Biochemist: The target is a polysaccharide lyase beta-sandwich domain-containing protein from Streptobacillus moniliformis: MKRLDNVAHIIKKDNILAINSWKSDKLYFDGIEINNEISLIRKVNGTNVSLTIADPNHRLSEAKIVLDGYYTSKDLPVINKNNKTIITFKLDKNGMSKTINLIKK

The starting nanobody, numbered sequentially, is: QVQLVESGGALVQPGGSLRLSCAASGFTGPPDLMRWYRQAPGKEREWVAGMLPILGKTSYEDSVKGRFTISRDDARNTVYLQMNSLKPEDTAVYYCNVVDFDDYWGQGTQVTVSS

The predicted pose of the binder on its target:
Amino acid sequence: MKRLDNVAHIIKKDNILAINSWKSDKLYFDGIEINNEISLIRKVNGTNVSLTIADPNHRLSEAKIVLDGYYTSKDLPVINKNNKTIITFKLDKNGMSKTINLIKK
Amino acid sequence: QVQLVESGGALVQPGGSLRLSCAASGFTGPPDLMRWYRQAPGKEREWVAGMLPILGKTSYEDSVKGRFTISRDDARNTVYLQMNSLKPEDTAVYYCNVVDFDDYWGQGTQVTVSS
Repeated sequence: MKRLDNVAHIIKKDNILAINSWKSDKLYFDGIEINNEISLIRKVNGTNVSLTIADPNHRLSEAKIVLDGYYTSKDLPVINKNNKTIITFKLDKNGMSKTINLIKK
Repeated sequence: QVQLVESGGALVQPGGSLRLSCAASGFTGPPDLMRWYRQAPGKEREWVAGMLPILGKTSYEDSVKGRFTISRDDARNTVYLQMNSLKPEDTAVYYCNVVDFDDYWGQGTQVTVSS
């Protein structure tokens, strides 16, 4: 378990990264940039990566995640630029979660 | 094989309490999300409460905050919904949802709040 300047709760173990971020402009950790208060779980299996993003307090209509490197996704369009992958998506109206499956290039 | 089995739905009086259980099996570690949804007759299924087991974070739909509590028994891999101060508008079929790469759903358990 790792806390980062009282702005996040981070757990990294084996192939799992879990981040709970609060009241931060940006949080960067382990190749992921997060804006705003969201919870994120990344699971990695070879080139397959899943991101589960949750905003359970229903504060956001949209979320933006920036990853180091290039990824593709069958679930939604992503922008690959400047060795980053930018993912912008709407959270469902119940403020729950979205799981995005990615393939690392 | 992943299985979710809900139990605990019943008929209760307004102001009563009820605890729902969702026994989850077939997972190799803690799932990403564990959630409760409900669906009243003629309405869309709606989210009620959720938790992120790895981070220990919980959250609630506004109309149930302070009345409902989601919790988990790590040893049994079971998620609970403690429902207090029940109201007629809480009447619904309650569904357990678990996310671990895929979405998994239980069959639902009926909660009826009536005089």

Structural biologist: Every structure and binding outcome here is a computed prediction, not a measurement.

Biochemist: The first trial is V99S, in the binder's CDR3, where Val99 grazes the target's Thr99. How is the bound state affected?

Structural biologist: It is predicted to be destabilised, with no reliable pose. So faint a contact hardly explains that; valine may help shape the loop. The starting sequence remains the best design so far.

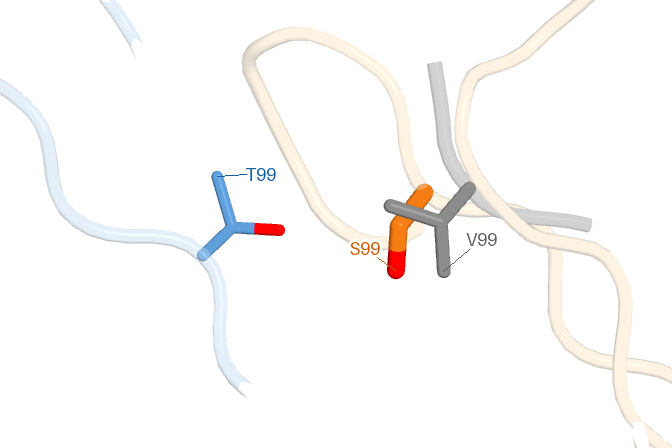
V99S beside target Thr99, with the old side chain gray, the new one orange and target residues blue. Only one of the repeated predictions is pictured each time, with dashes for its possible hydrogen bonds; the discussion ignores those that don't recur across predictions.

Biochemist: In CDR1, Asp32 rests against target Ile41, Lys43 and Thr52, forming a salt bridge to the lysine and a hydrogen bond to the threonine. Which way does D32Y move binding?

Structural biologist: Downward, in the prediction. The placement becomes uncertain, perhaps because the ring is too bulky here.

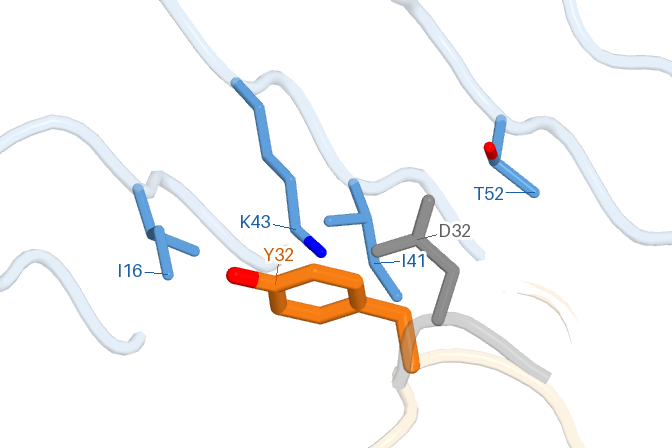
D32Y overlaid on the earlier pose, near target Ile41, Lys43 and Thr52.

Biochemist: Leu55, in CDR2, lies against the target's strand residues Ala18, Ile19 and Asn20. Does binding survive L55T intact?

Structural biologist: No, it is predicted to weaken, without a dependable pose. Threonine is shorter and more polar, so probably covers that surface poorly.

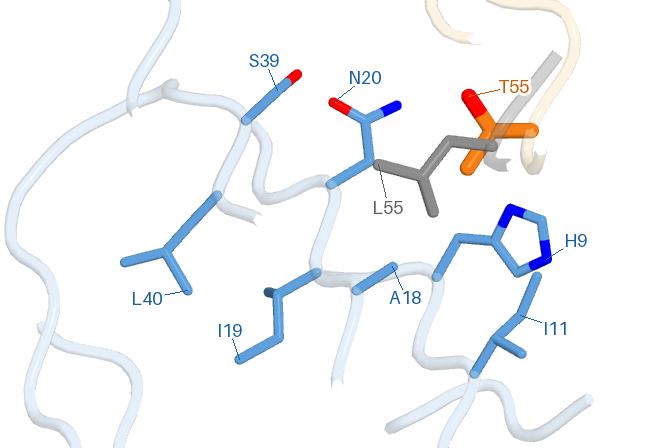
L55T overlaid on the earlier pose, near target Ala18, Ile19 and Asn20.

Biochemist: Lys57, also in CDR2, touches target Asn20 and Pro56 and hydrogen-bonds to the asparagine. What does K57Y do to the complex?

Structural biologist: It destabilises the modelled complex and leaves its arrangement unclear. A rigid ring may not fit where a flexible chain does.

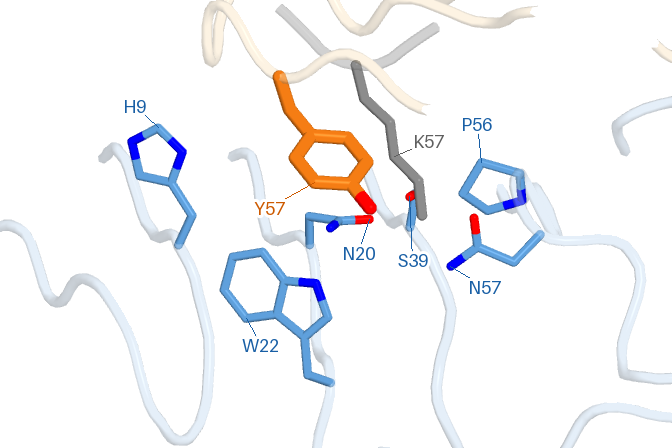
K57Y near target Asn20 and Pro56.

Biochemist: D32Q replaces the aspartate beside target Ile41, Lys43 and Thr52. In which direction does binding go?

Structural biologist: Predicted binding deteriorates, and no convincing pose emerges. Glutamine, like tyrosine, is larger than aspartate, which suggests limited room.

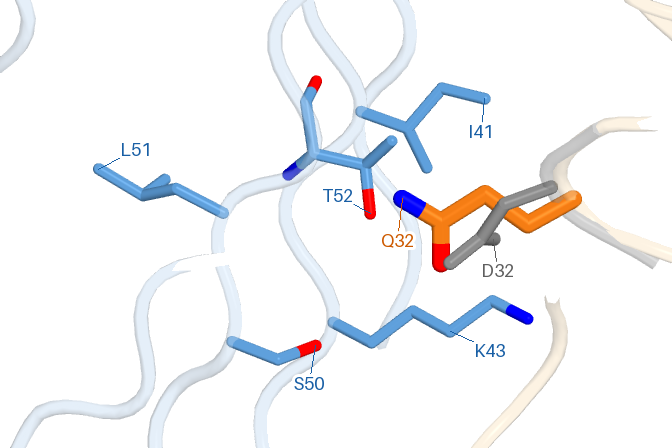
D32Q overlaid on the earlier pose, near target Ile41, Lys43 and Thr52.

Biochemist: CDR3's Asp100 forms a salt bridge with target Lys43. Does binding hold up with D100R?

Structural biologist: No, it is expected to weaken, and the pose is doubtful. Reversing the charge presumably turns attraction to that lysine into repulsion.

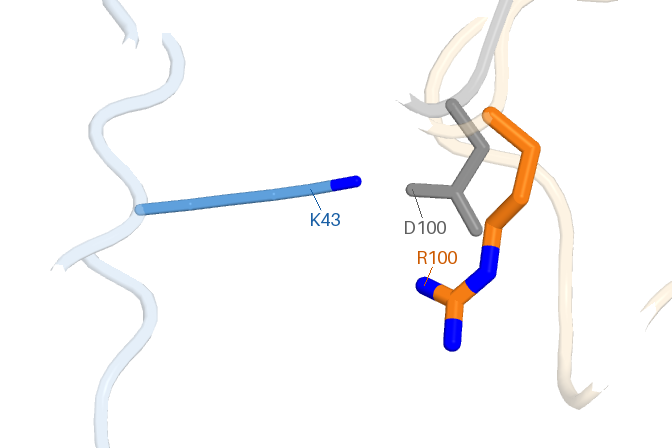
D100R beside target Lys43.

Biochemist: Ile54, in CDR2, nestles against target Ile16 and Ile41. How would you characterise the impact of I54L?

Structural biologist: The bound state is predicted to be less stable, with no trustworthy placement. The two residues are equally large and similarly hydrophobic, so the position of the branch may matter.

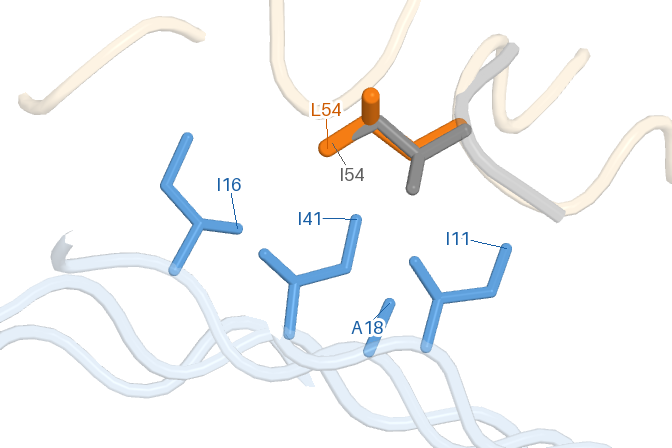
I54L near target Ile16 and Ile41.

Biochemist: L55M changes the leucine on target Ala18, Ile19 and Asn20. Does binding go up or down?

Structural biologist: Down, by the prediction, with the pose unresolved. Methionine is hydrophobic but unbranched, so leucine's shape seems to count too.

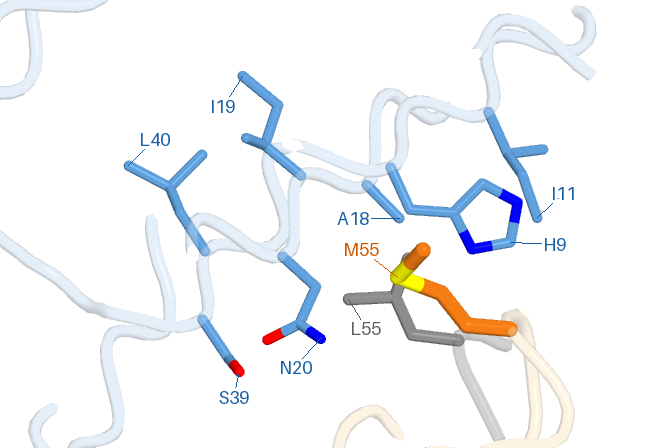
L55M overlaid on the earlier pose, near target Ala18, Ile19 and Asn20.

Biochemist: Arg35, in CDR1, hydrogen-bonds to target Ser97. Does binding survive R35F?

Structural biologist: It is predicted to weaken, and the binder has no clear placement. A nonpolar ring may be ill-suited to facing that hydroxyl.

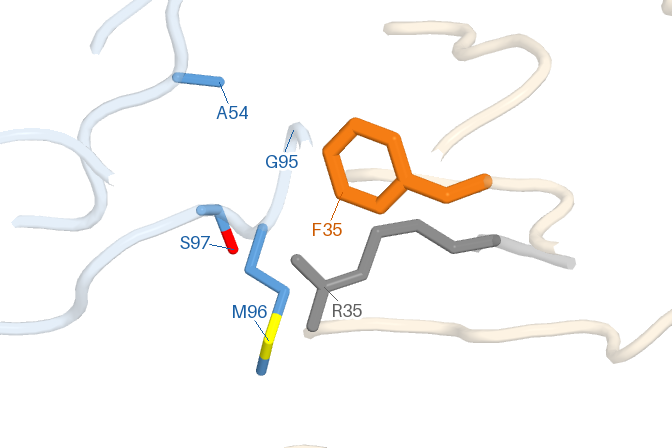
R35F near target Met96 and Ser97.

Biochemist: How does R35I, replacing the same partner of target Ser97, affect the bound state?

Structural biologist: The prediction is destabilisation, again without a reliable pose. Both hydrophobic replacements fare worse, hinting that arginine's reach or polarity is useful.

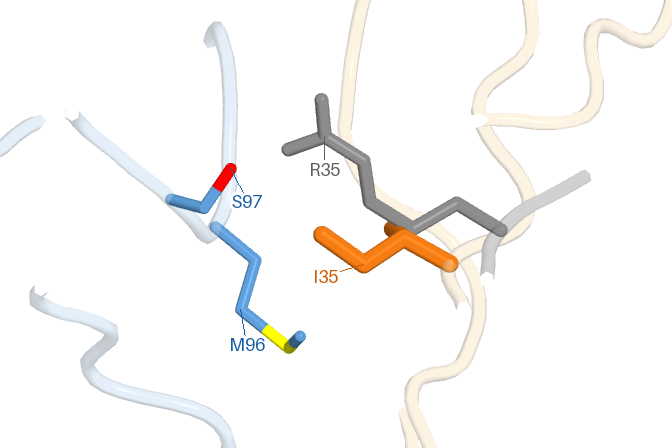
R35I near target Met96 and Ser97.

Biochemist: K57H replaces the lysine against target Asn20 and Pro56. Which way does binding shift?

Structural biologist: Downward in the model, with uncertain geometry. Histidine can hydrogen-bond, but may lack lysine's reach and flexibility.

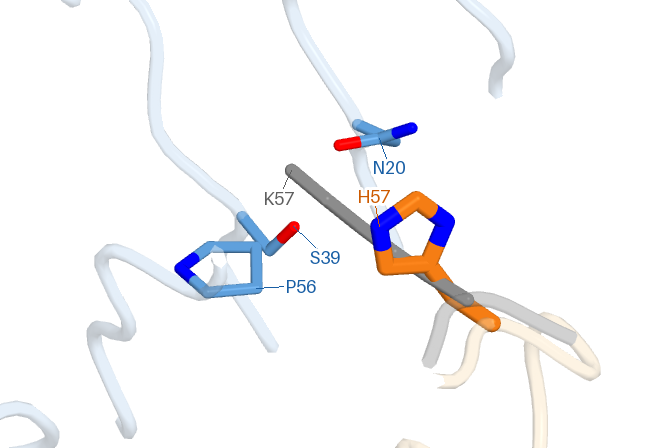
K57H near target Asn20, Ser39 and Pro56.

Biochemist: Pro30, in CDR1, only brushes target Lys43. Does binding come through P30E intact?

Structural biologist: Yes, predicted binding is about the same. Glu30 makes a backbone hydrogen bond with that lysine, and binder Ser59 gains one to the backbone of target Pro56. Neither brings a clear benefit, so the replacement is not kept.

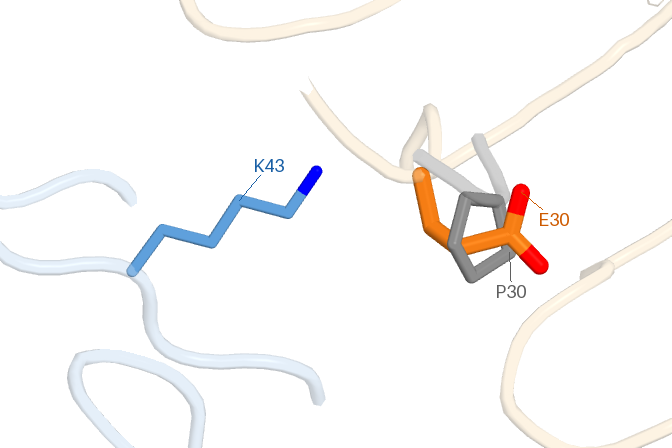
P30E beside target Lys43.

Biochemist: What is the impact of L55N, at the leucine covering target Ala18, Ile19 and Asn20?

Structural biologist: A less stable predicted complex, with no settled pose. Asparagine roughly resembles leucine in shape, but its polar amide probably packs poorly there.

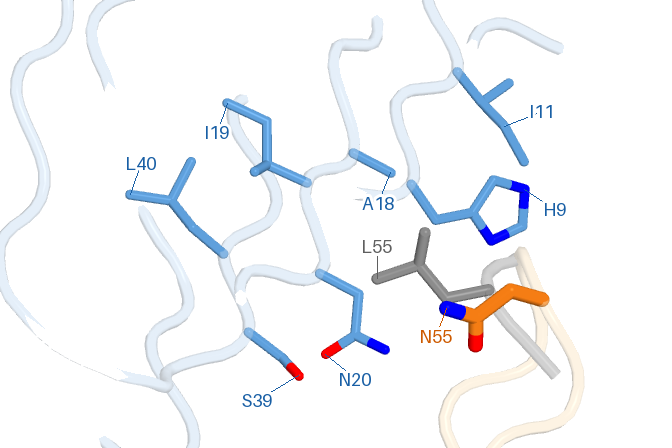
L55N overlaid on the earlier pose, near target Ala18, Ile19 and Asn20.

Biochemist: And in which direction does L55G, facing those same target residues, take binding?

Structural biologist: Predicted binding falls, and the placement is unreliable. Losing the side chain likely leaves that patch uncovered and loosens CDR2.

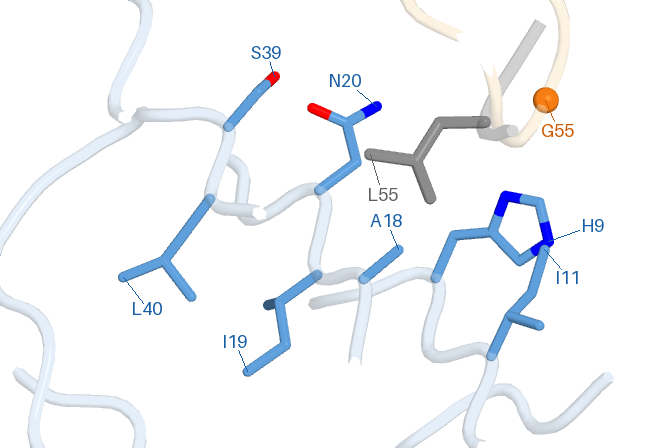
L55G overlaid on the earlier pose, near target Ala18, Ile19 and Asn20.

Biochemist: Phe101, in CDR3, leans on target Lys43 and Ser50. Is binding preserved with F101L?

Structural biologist: No, it is predicted to weaken, leaving the pose in doubt. Leucine may be unable to match the ring's broad, flat surface.

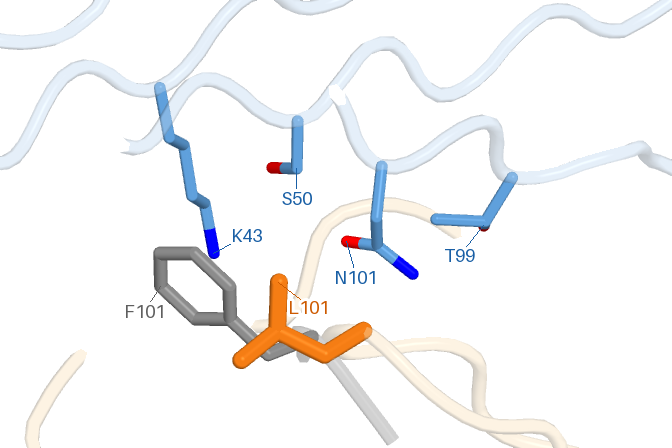
F101L near target Lys43 and Ser50.

Biochemist: K57A changes the lysine touching target Asn20 and Pro56. What happens to the bound state?

Structural biologist: It is destabilised in the model, with no credible pose. Together with the two ring replacements, this suggests a need for a long, flexible side chain, possibly a charged one.

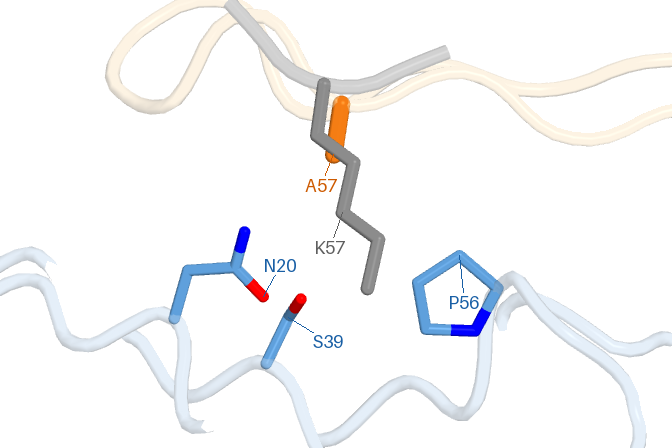
K57A near target Asn20, Ser39 and Pro56.

Biochemist: D32S replaces the aspartate that touches target Ile41, bridges to Lys43 and hydrogen-bonds to Thr52. Which way does binding move?

Structural biologist: Sharply upward, in the prediction, making this the best design so far. Ser32 only skims those three residues, and binder Arg35 loses its hydrogen bond to target Ser97. However, binder Leu52 and Ser59 now reach target Met96, and Ser59 hydrogen-bonds to the backbone of target Pro56. Since tyrosine and glutamine fare worse, I infer that a small residue lets the binder settle better, outweighing the lost salt bridge.

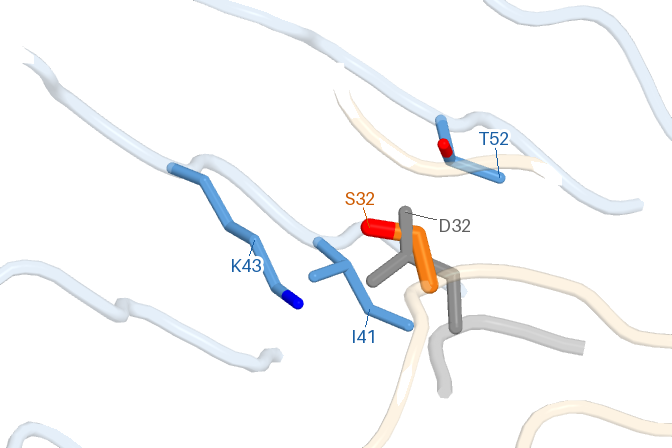
D32S near target Ile41, Lys43 and Thr52.

Biochemist: With D32S carried forward, CDR1's Leu33 sits against target Ser97. Does binding survive L33E intact?

Structural biologist: Yes, and it is predicted to improve greatly, so this becomes the best design so far. Glu33 hydrogen-bonds to target Ser97 and contacts Met96. Binder Arg35 regains its bond to Ser97, and framework Trp47 adds a backbone hydrogen bond with target Asn94. Binder Leu55 takes over from Ile54 in touching target Ile41. Glutamate probably suits the site because it can accept a hydrogen bond from serine, which leucine's side chain cannot.

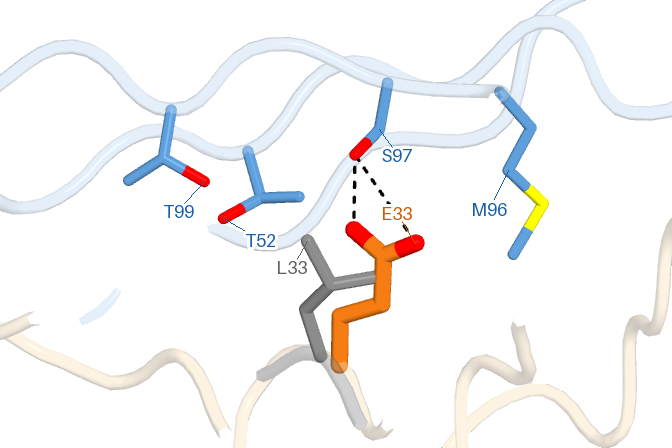
L33E near target Met96 and Ser97.

Biochemist: In the D32S+L33E design, CDR1's Gly29 has no consistent target contact. How does G29E affect the bound state?

Structural biologist: Predicted stability is essentially unaltered. Glu29 touches target Ile16 and forms a salt bridge with Lys43, but that lysine already pairs with binder Asp100, so another partner may add little. The replacement is not kept.

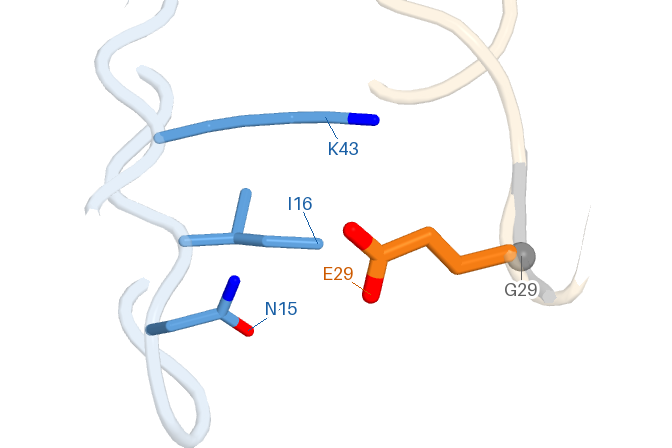
G29E near target Asn15, Ile16 and Lys43.

Biochemist: Which design is best overall?

Structural biologist: D32S+L33E, which has a confidently modelled interface and is predicted to bind far better than the start: QVQLVESGGALVQPGGSLRLSCAASGFTGPPSEMRWYRQAPGKEREWVAGMLPILGKTSYEDSVKGRFTISRDDARNTVYLQMNSLKPEDTAVYYCNVVDFDDYWGQGTQVTVSS

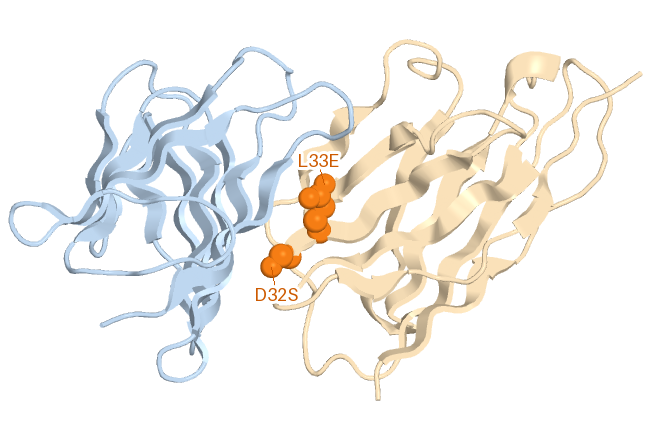
The final complex, with the target pale blue, the binder pale orange and the changed side chains as orange spheres.

Biochemist: What does this target want from a binder?

Structural biologist: The predictions favor a small residue at binder position 32, and glutamate at 33 joining Arg35 in hydrogen bonds to target Ser97.

In CDR2, they favor branched hydrophobic side chains: Leu52 on target Ile41, Ala54 and Met96, Ile54 on target Ile16, and Leu55 across target Ala18 to Asn20, Ser39 and Ile41. The binder's long Lys57 lies along target Asn20 and Pro56, while its Ser59 and Trp47 engage the target loops around Pro56 and Met96. Positions 47, 52 and 59 are never varied, so their preferences are untested.

In CDR3, they favor Val99 against target Thr99, acidic Asp100 paired with target Lys43, and aromatic Phe101 spanning the target's strands around Lys43 and Ser50.

They disfavor bulk at binder position 32, hydrophobic replacements at 35, rings or alanine at 57, a positive charge at 100, and even conservative replacements at 54, 55 and 101. Extra glutamates at 29 or 30 bring contacts but no clear predicted gain.